# Designing a minibinder for acyl carrier protein

Our target is acyl carrier protein from Dikarya.

Target sequence: MFRLAVRSARVQMARAPVAAAIVRAPVRFYAVAPITKEEVTSRAFEALKTVAALQESKLTLEANFQKDLGLDSLDTVEALVALEEEFDLEIPDKISDEIKTVGEAVDYIYEEERKL

Starting binder: SPEMRAMMERQRETLLGKMEVDVERAAAEYGPAAREVVRREYLPHFERVVRRLASFVGGDEEARRLVEEQIARFRAAQ

Predicted structure:
Amino acid sequence: MFRLAVRSARVQMARAPVAAAIVRAPVRFYAVAPITKEEVTSRAFEALKTVAALQESKLTLEANFQKDLGLDSLDTVEALVALEEEFDLEIPDKISDEIKTVGEAVDYIYEEERKL
Amino acid sequence: SPEMRAMMERQRETLLGKMEVDVERAAAEYGPAAREVVRREYLPHFERVVRRLASFVGGDEEARRLVEEQIARFRAAQ
């Protein structure tokens, strides 16, 4: 499932000129609180559930993508890409190769989000 | 190796099938114009997935060359 592509379709449809009332305020106008690990975890779980192989899975931070959630290599890559798309970041290949659990992915994302 | 090439081609075919499912799902939820949006966004997604897959399975230099060949074929077909 290509979560970013579906999300892009939804966002582009919502941003049509006639839908100006749902256009979000400028980014600097929003009250930007520091992202919390709880927020990263919640968003990560939601993003992972968009992956077809994970729709019925019980997600925990301790779950190993392959051993516990039963993903093959392609599904695991798609799960990590779904997370990258949700947080608009790139996980370097060496880090991606070392991530085995949902919690390890969340830890990396949280640390990257804090750098901003 | 012929085995690695066949595996990469099967993964390419699987990804294209997933794209078509997403194209039709987006059209059903957001209207027919969403098809082009999904297809347009698919190339960078395809590249990210296949490059990471080659690295994730511990691919050697030949695996990486095959991935770049698959990407080039996909780009040329768009």

Every structure here, and every verdict on whether an edit strengthens, weakens or preserves binding, is computed rather than measured.

## 1. R25L

Let's begin in the binder's first helix, where R25L trades arginine for leucine. The starting binder, our working design for now, has no reliable placement on the target, so we can't say what R25 touches. The modelled interaction gets weaker. The placement stays uncertain, leaving us no contacts to explain why.

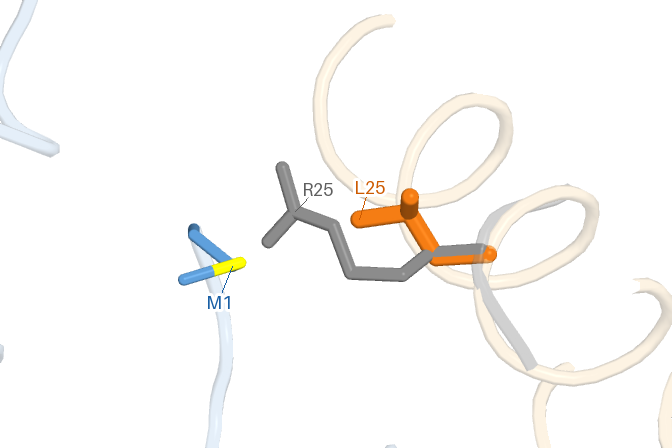
R25L with target M1; in the close-ups, the old side chain is gray, the new one orange and target residues blue. Each close-up shows one of several predicted models, with close polar atoms joined by dashes; the text follows the consensus of the predictions, so the two can differ.

## 2. L53R

Now take the opposite kind of swap in the second helix: L53R puts a charge in place of a leucine whose partners are unknown. The calculation disfavors it. This variant can't be placed reliably either, so the loss of a useful hydrophobic side chain is only a guess.

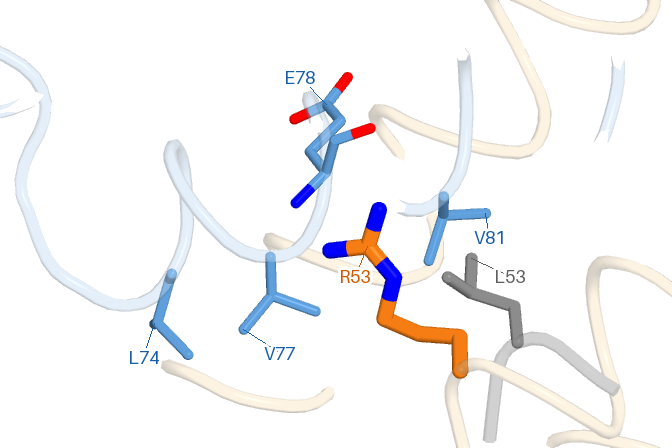
L53R with target L74, V77, E78 and V81.

## 3. R25Y

Back at binder R25, still without known contacts, R25Y brings in an aromatic ring. Again the modelled interaction weakens, and no dependable arrangement emerges. Both leucine and tyrosine trail arginine, which may reflect a preference for charge here.

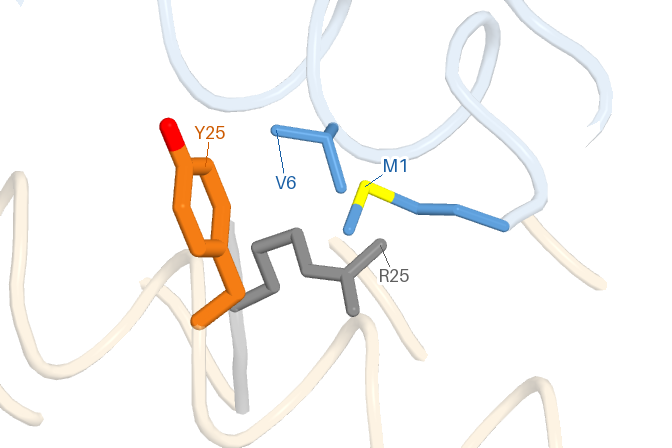
R25Y with target M1 and V6.

## 4. A33V

A33V slightly enlarges an alanine in the second helix, whose contacts we also can't assign. The prediction is essentially unchanged, so we keep the starting design. The valine makes no consistent contact with the target, which probably explains the indifference.

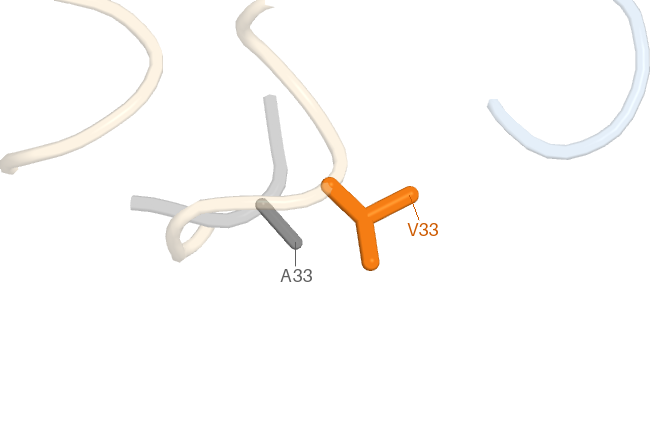
A33V, with no target residue near enough to draw.

## 5. V37S

One turn along, V37S replaces a valine of unknown role with a small polar serine. The calculation finds little difference, and the working design stays. With neither version convincingly docked, we learn little about this position.

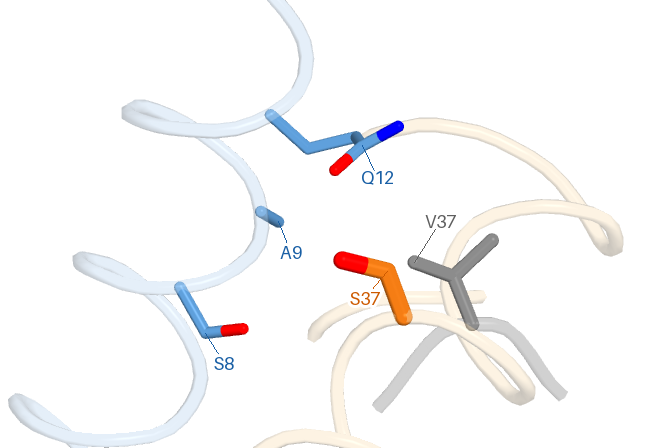
V37S with target S8, A9 and Q12.

## 6. F56A

Further along the second helix, F56A cuts a phenylalanine, again without assignable partners, down to alanine. The modelled interaction gets far stronger, and this becomes the working design.

Now we have an interface to look at: binder A56 rests against target S73 and L74. The likely reading is that the helices approach closely here, leaving room for a methyl group where a ring gets in the way.

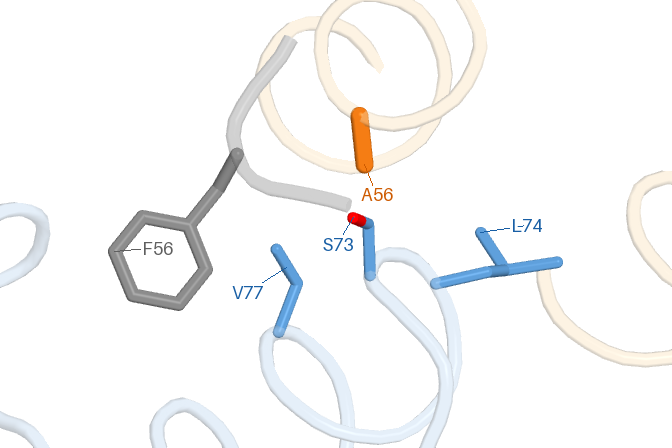
F56A with target S73, L74 and V77.

## 7. A56K

A56K replaces that alanine, seated on target S73 and L74, with a long, flexible lysine. This is heavily disfavored by the calculation, so alanine stays.

The binder shifts, and K56 lies against target V77. Some contacts form elsewhere, but binder R48 loses its salt bridge to target E84 and its packing against E90, and binder Y42 leaves target M1. Lysine and phenylalanine differ chemically, so size is probably their shared problem.

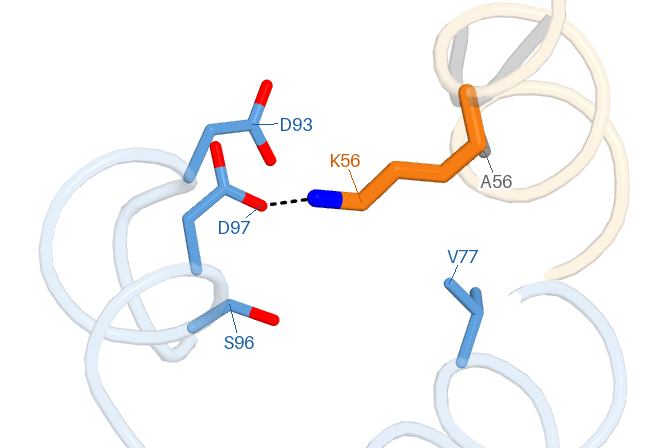
A56K with target V77, D93, S96 and D97.

## 8. K18H

In the first helix, binder K18 forms a salt bridge with target E85. What happens with K18H? The modelled interaction gets weaker. Histidine only grazes E85, plausibly because it is shorter and mostly uncharged. Binder E3 also ends up near target D72 and D75, where like charges may add a penalty.

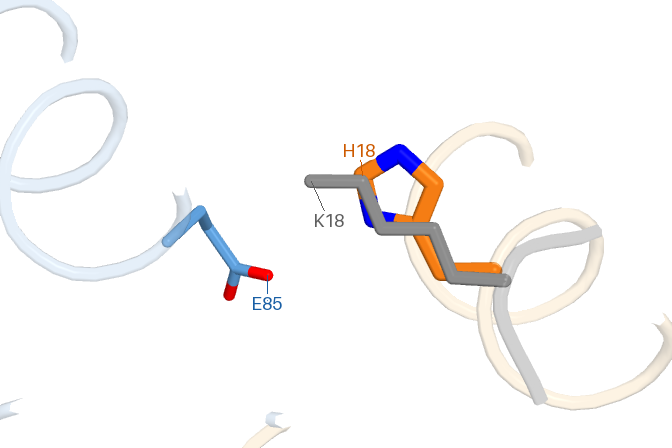
K18H with target E85.

## 9. K18N

K18N offers target E85 an amide in place of the lysine it pairs with. The calculation prefers the lysine. Asparagine does hydrogen-bond to E85, but a neutral partner apparently can't make up for the lost attraction between charges.

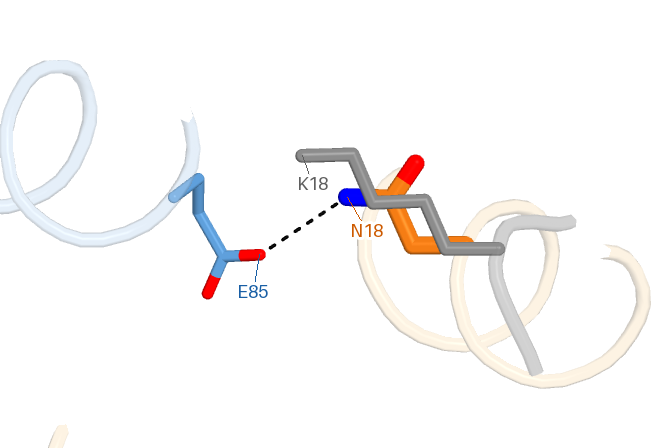
K18N with target E85.

## 10. M7W and E29I

Here two edits arrive together in the first helix. M7W enlarges a methionine lying against target L74 and E78, and E29I replaces a glutamate that touches target P26. The modelled interaction becomes much weaker.

W7 keeps the methionine's partners and reaches target V81, while I29 just brushes target F2. Elsewhere, binder M4 comes off target L74, binder H45 moves from target E85 to E90, and binder R52 loses its salt bridge to target D93. The bulky ring may disturb the fit, though we can't separate the two edits.

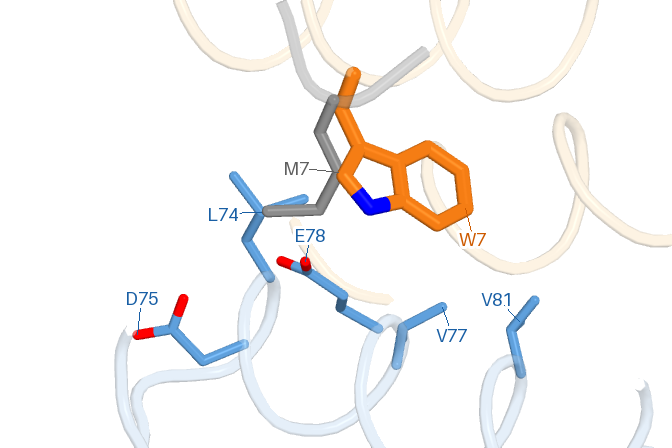
M7W with target L74, D75, V77, E78 and V81.

## 11. M7K

M7K, on its own, swaps the methionine on target L74 and E78 for a similarly long side chain with a positive charge. The calculation strongly disfavors it.

That may surprise you, because K7 forms salt bridges with target D72 and D75 and still touches L74, while binder Q11 gains hydrogen bonds. But farther away, binder R25, Y30 and Y42 lose their contacts with target F2, V6 and M1, respectively. The local gains seem to come at the expense of packing on the target's N-terminal segment.

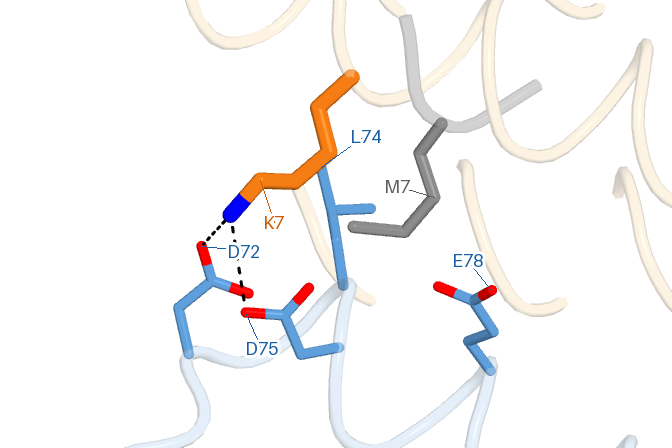
M7K with target D72, L74, D75 and E78.

## 12. E29K and E41Q

E29K reverses the charge of the binder residue touching target P26. Alongside it, E41Q neutralizes a second-helix glutamate that sits against target A5 and S8 and hydrogen-bonds to S8. Together they weaken the modelled interaction.

Neither new residue holds a lasting contact, and binder H45 no longer packs against target E85. The target's N-terminal region is rich in arginine, so removing acids nearby may be costly, but either edit could be responsible.

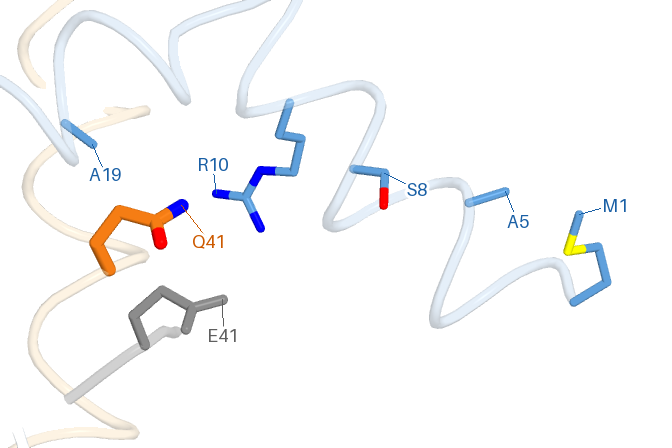
E41Q with target M1, A5, S8, R10 and A19.

## 13. K18E

K18E turns the lysine paired with target E85 into a glutamate. The modelled interaction gets far weaker. Two negative charges now sit close together, presumably repelling each other. Notice the order at this position: the calculation likes the positive residue best, the largely neutral ones less, and the negative one least.

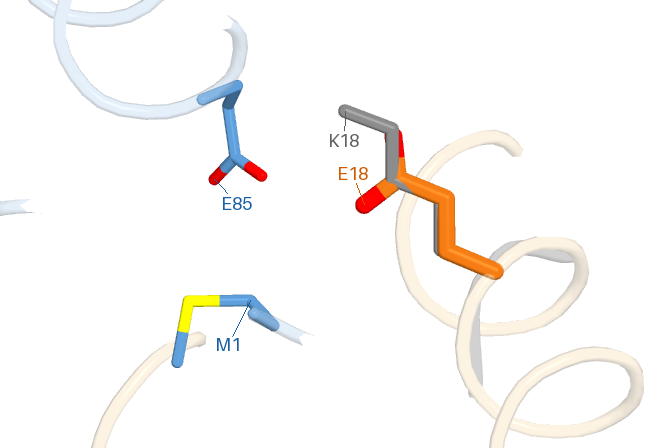
K18E with target E85 and M1.

## 14. M4L and S55R

M4L changes a first-helix methionine that leans on target L74, while S55R lengthens a second-helix serine with no regular partner. The pair is favored by the calculation, and both edits join F56A in the working design.

L4 hardly reaches target L74, but R55 forms a salt bridge with target D97. That bridge is a plausible explanation, since arginine has the reach and charge that serine lacks, although neither edit is tested alone.

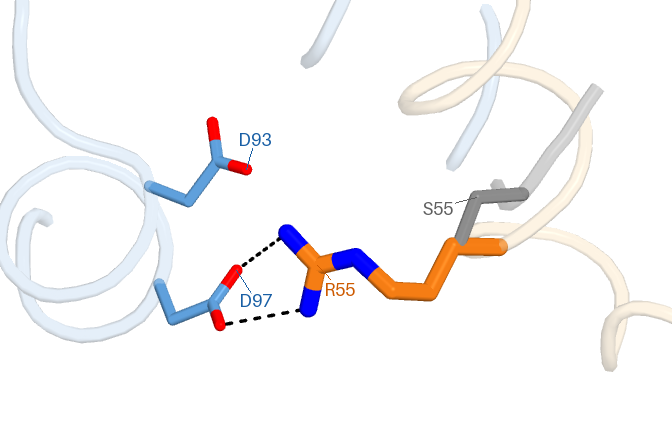
S55R with target D93 and D97.

## 15. R55K and A56S

R55K alters the arginine paired with target D97, and A56S adds a hydroxyl to the alanine against target S73. The modelled interaction holds about level, and we carry neither edit forward.

K55 makes only glancing contact with D97, while S56 still rests on S73. Serine seems small enough to fit. Either the D97 bridge isn't essential or the two edits offset each other.

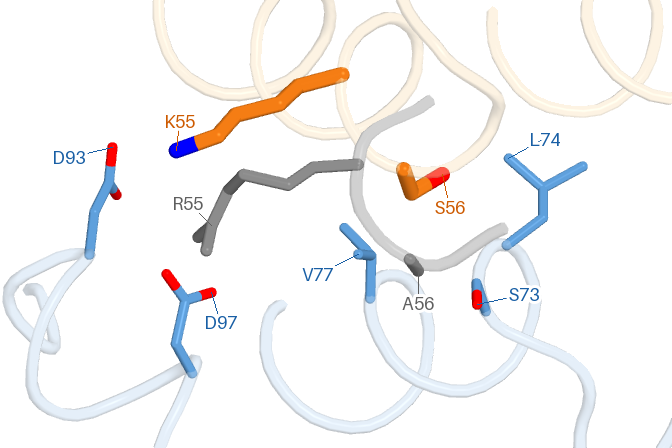
R55K and A56S with target S73, L74, V77, D93 and D97.

## 16. L4M and R25M

L4M restores methionine where leucine skims target L74, and R25M replaces an arginine that lies against target F2. The result is a much weaker modelled interaction.

M4 and binder A56 both settle against target L74, and M25 keeps the F2 contact, so packing doesn't explain the drop. Binder E3 does approach the like-charged target D72. Losing R25 is also disfavored in steps 1 and 3, which makes it a suspect, but this pair can't establish that.

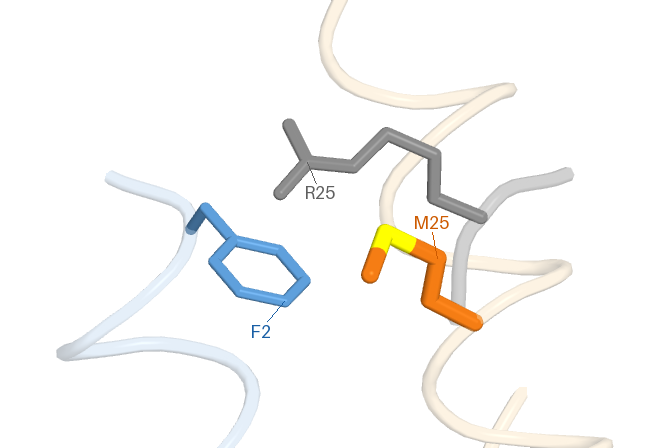
R25M with target F2.

## 17. T14R

In the first helix, T14R puts arginine in place of a threonine with no persistent target contact. The modelled interaction gets stronger, and the edit enters the working design.

R14 forms a salt bridge with target E85, which binder K18 gives up. Binder Q11 gains a hydrogen bond to target E78, and the backbone of binder A56 gains one to target S73. Reaching E85 from position 14 may let both helices seat better.

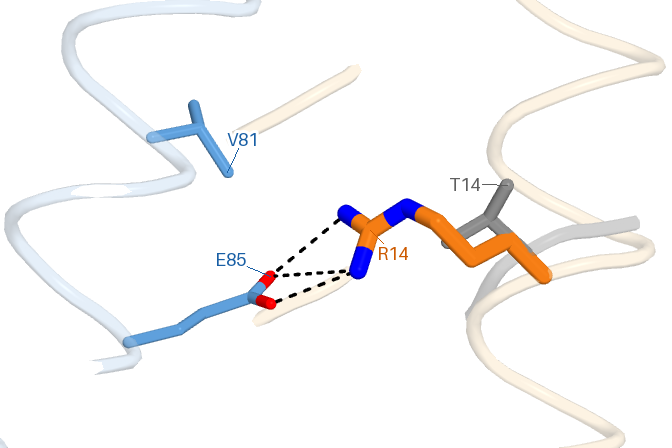
T14R with target V81 and E85.

## The resulting design

The best design of the series carries M4L, T14R, S55R and F56A, and its modelled interaction is far stronger than that of the start. Its interface is predicted with confidence.

Final sequence: SPELRAMMERQRERLLGKMEVDVERAAAEYGPAAREVVRREYLPHFERVVRRLARAVGGDEEARRLVEEQIARFRAAQ

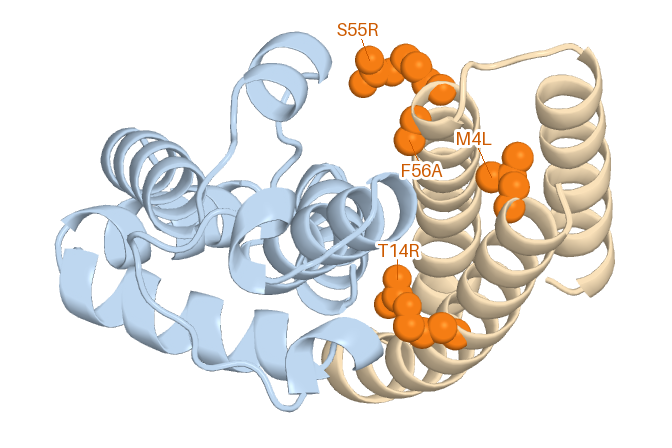
The whole final complex, with the target pale blue, the binder pale orange and side chains that differ from the start as orange spheres.

## What this target wants from a binder

First, the predictions favor a close fit around target S73 and L74. That calls for a small residue at binder position 56: alanine, or perhaps serine. Around it, binder M7, L53 and V57 cover target L74, and binder V49 meets target V81 with another hydrophobic side chain.

Second, they favor long, positive side chains facing the target's acids. Binder R10 pairs with target E78, R14 with E85, R48 with E84 and E90, R52 with E84, and R55 with D93 and D97. The evidence is clearest for a positive partner to E85; binder positions 10, 48 and 52 are never varied.

Third, they appear to favor keeping hold of the target's N-terminal helix, from F2 to Q12. In the final model it meets a mix of hydrophobic, aromatic and acidic binder residues: V37, V38, Y30, Y42, D22 and E41.

What the predictions disfavor is bulk at binder position 56, an acid facing target E85, lysine at 7, arginine at 53, and leucine or tyrosine in place of R25. Tryptophan at 7 and the removal of E29 or E41 are suspect too, though seen only in paired edits. Even on this acidic surface, a new salt bridge seems to help only when the rest of the modelled interface stays seated.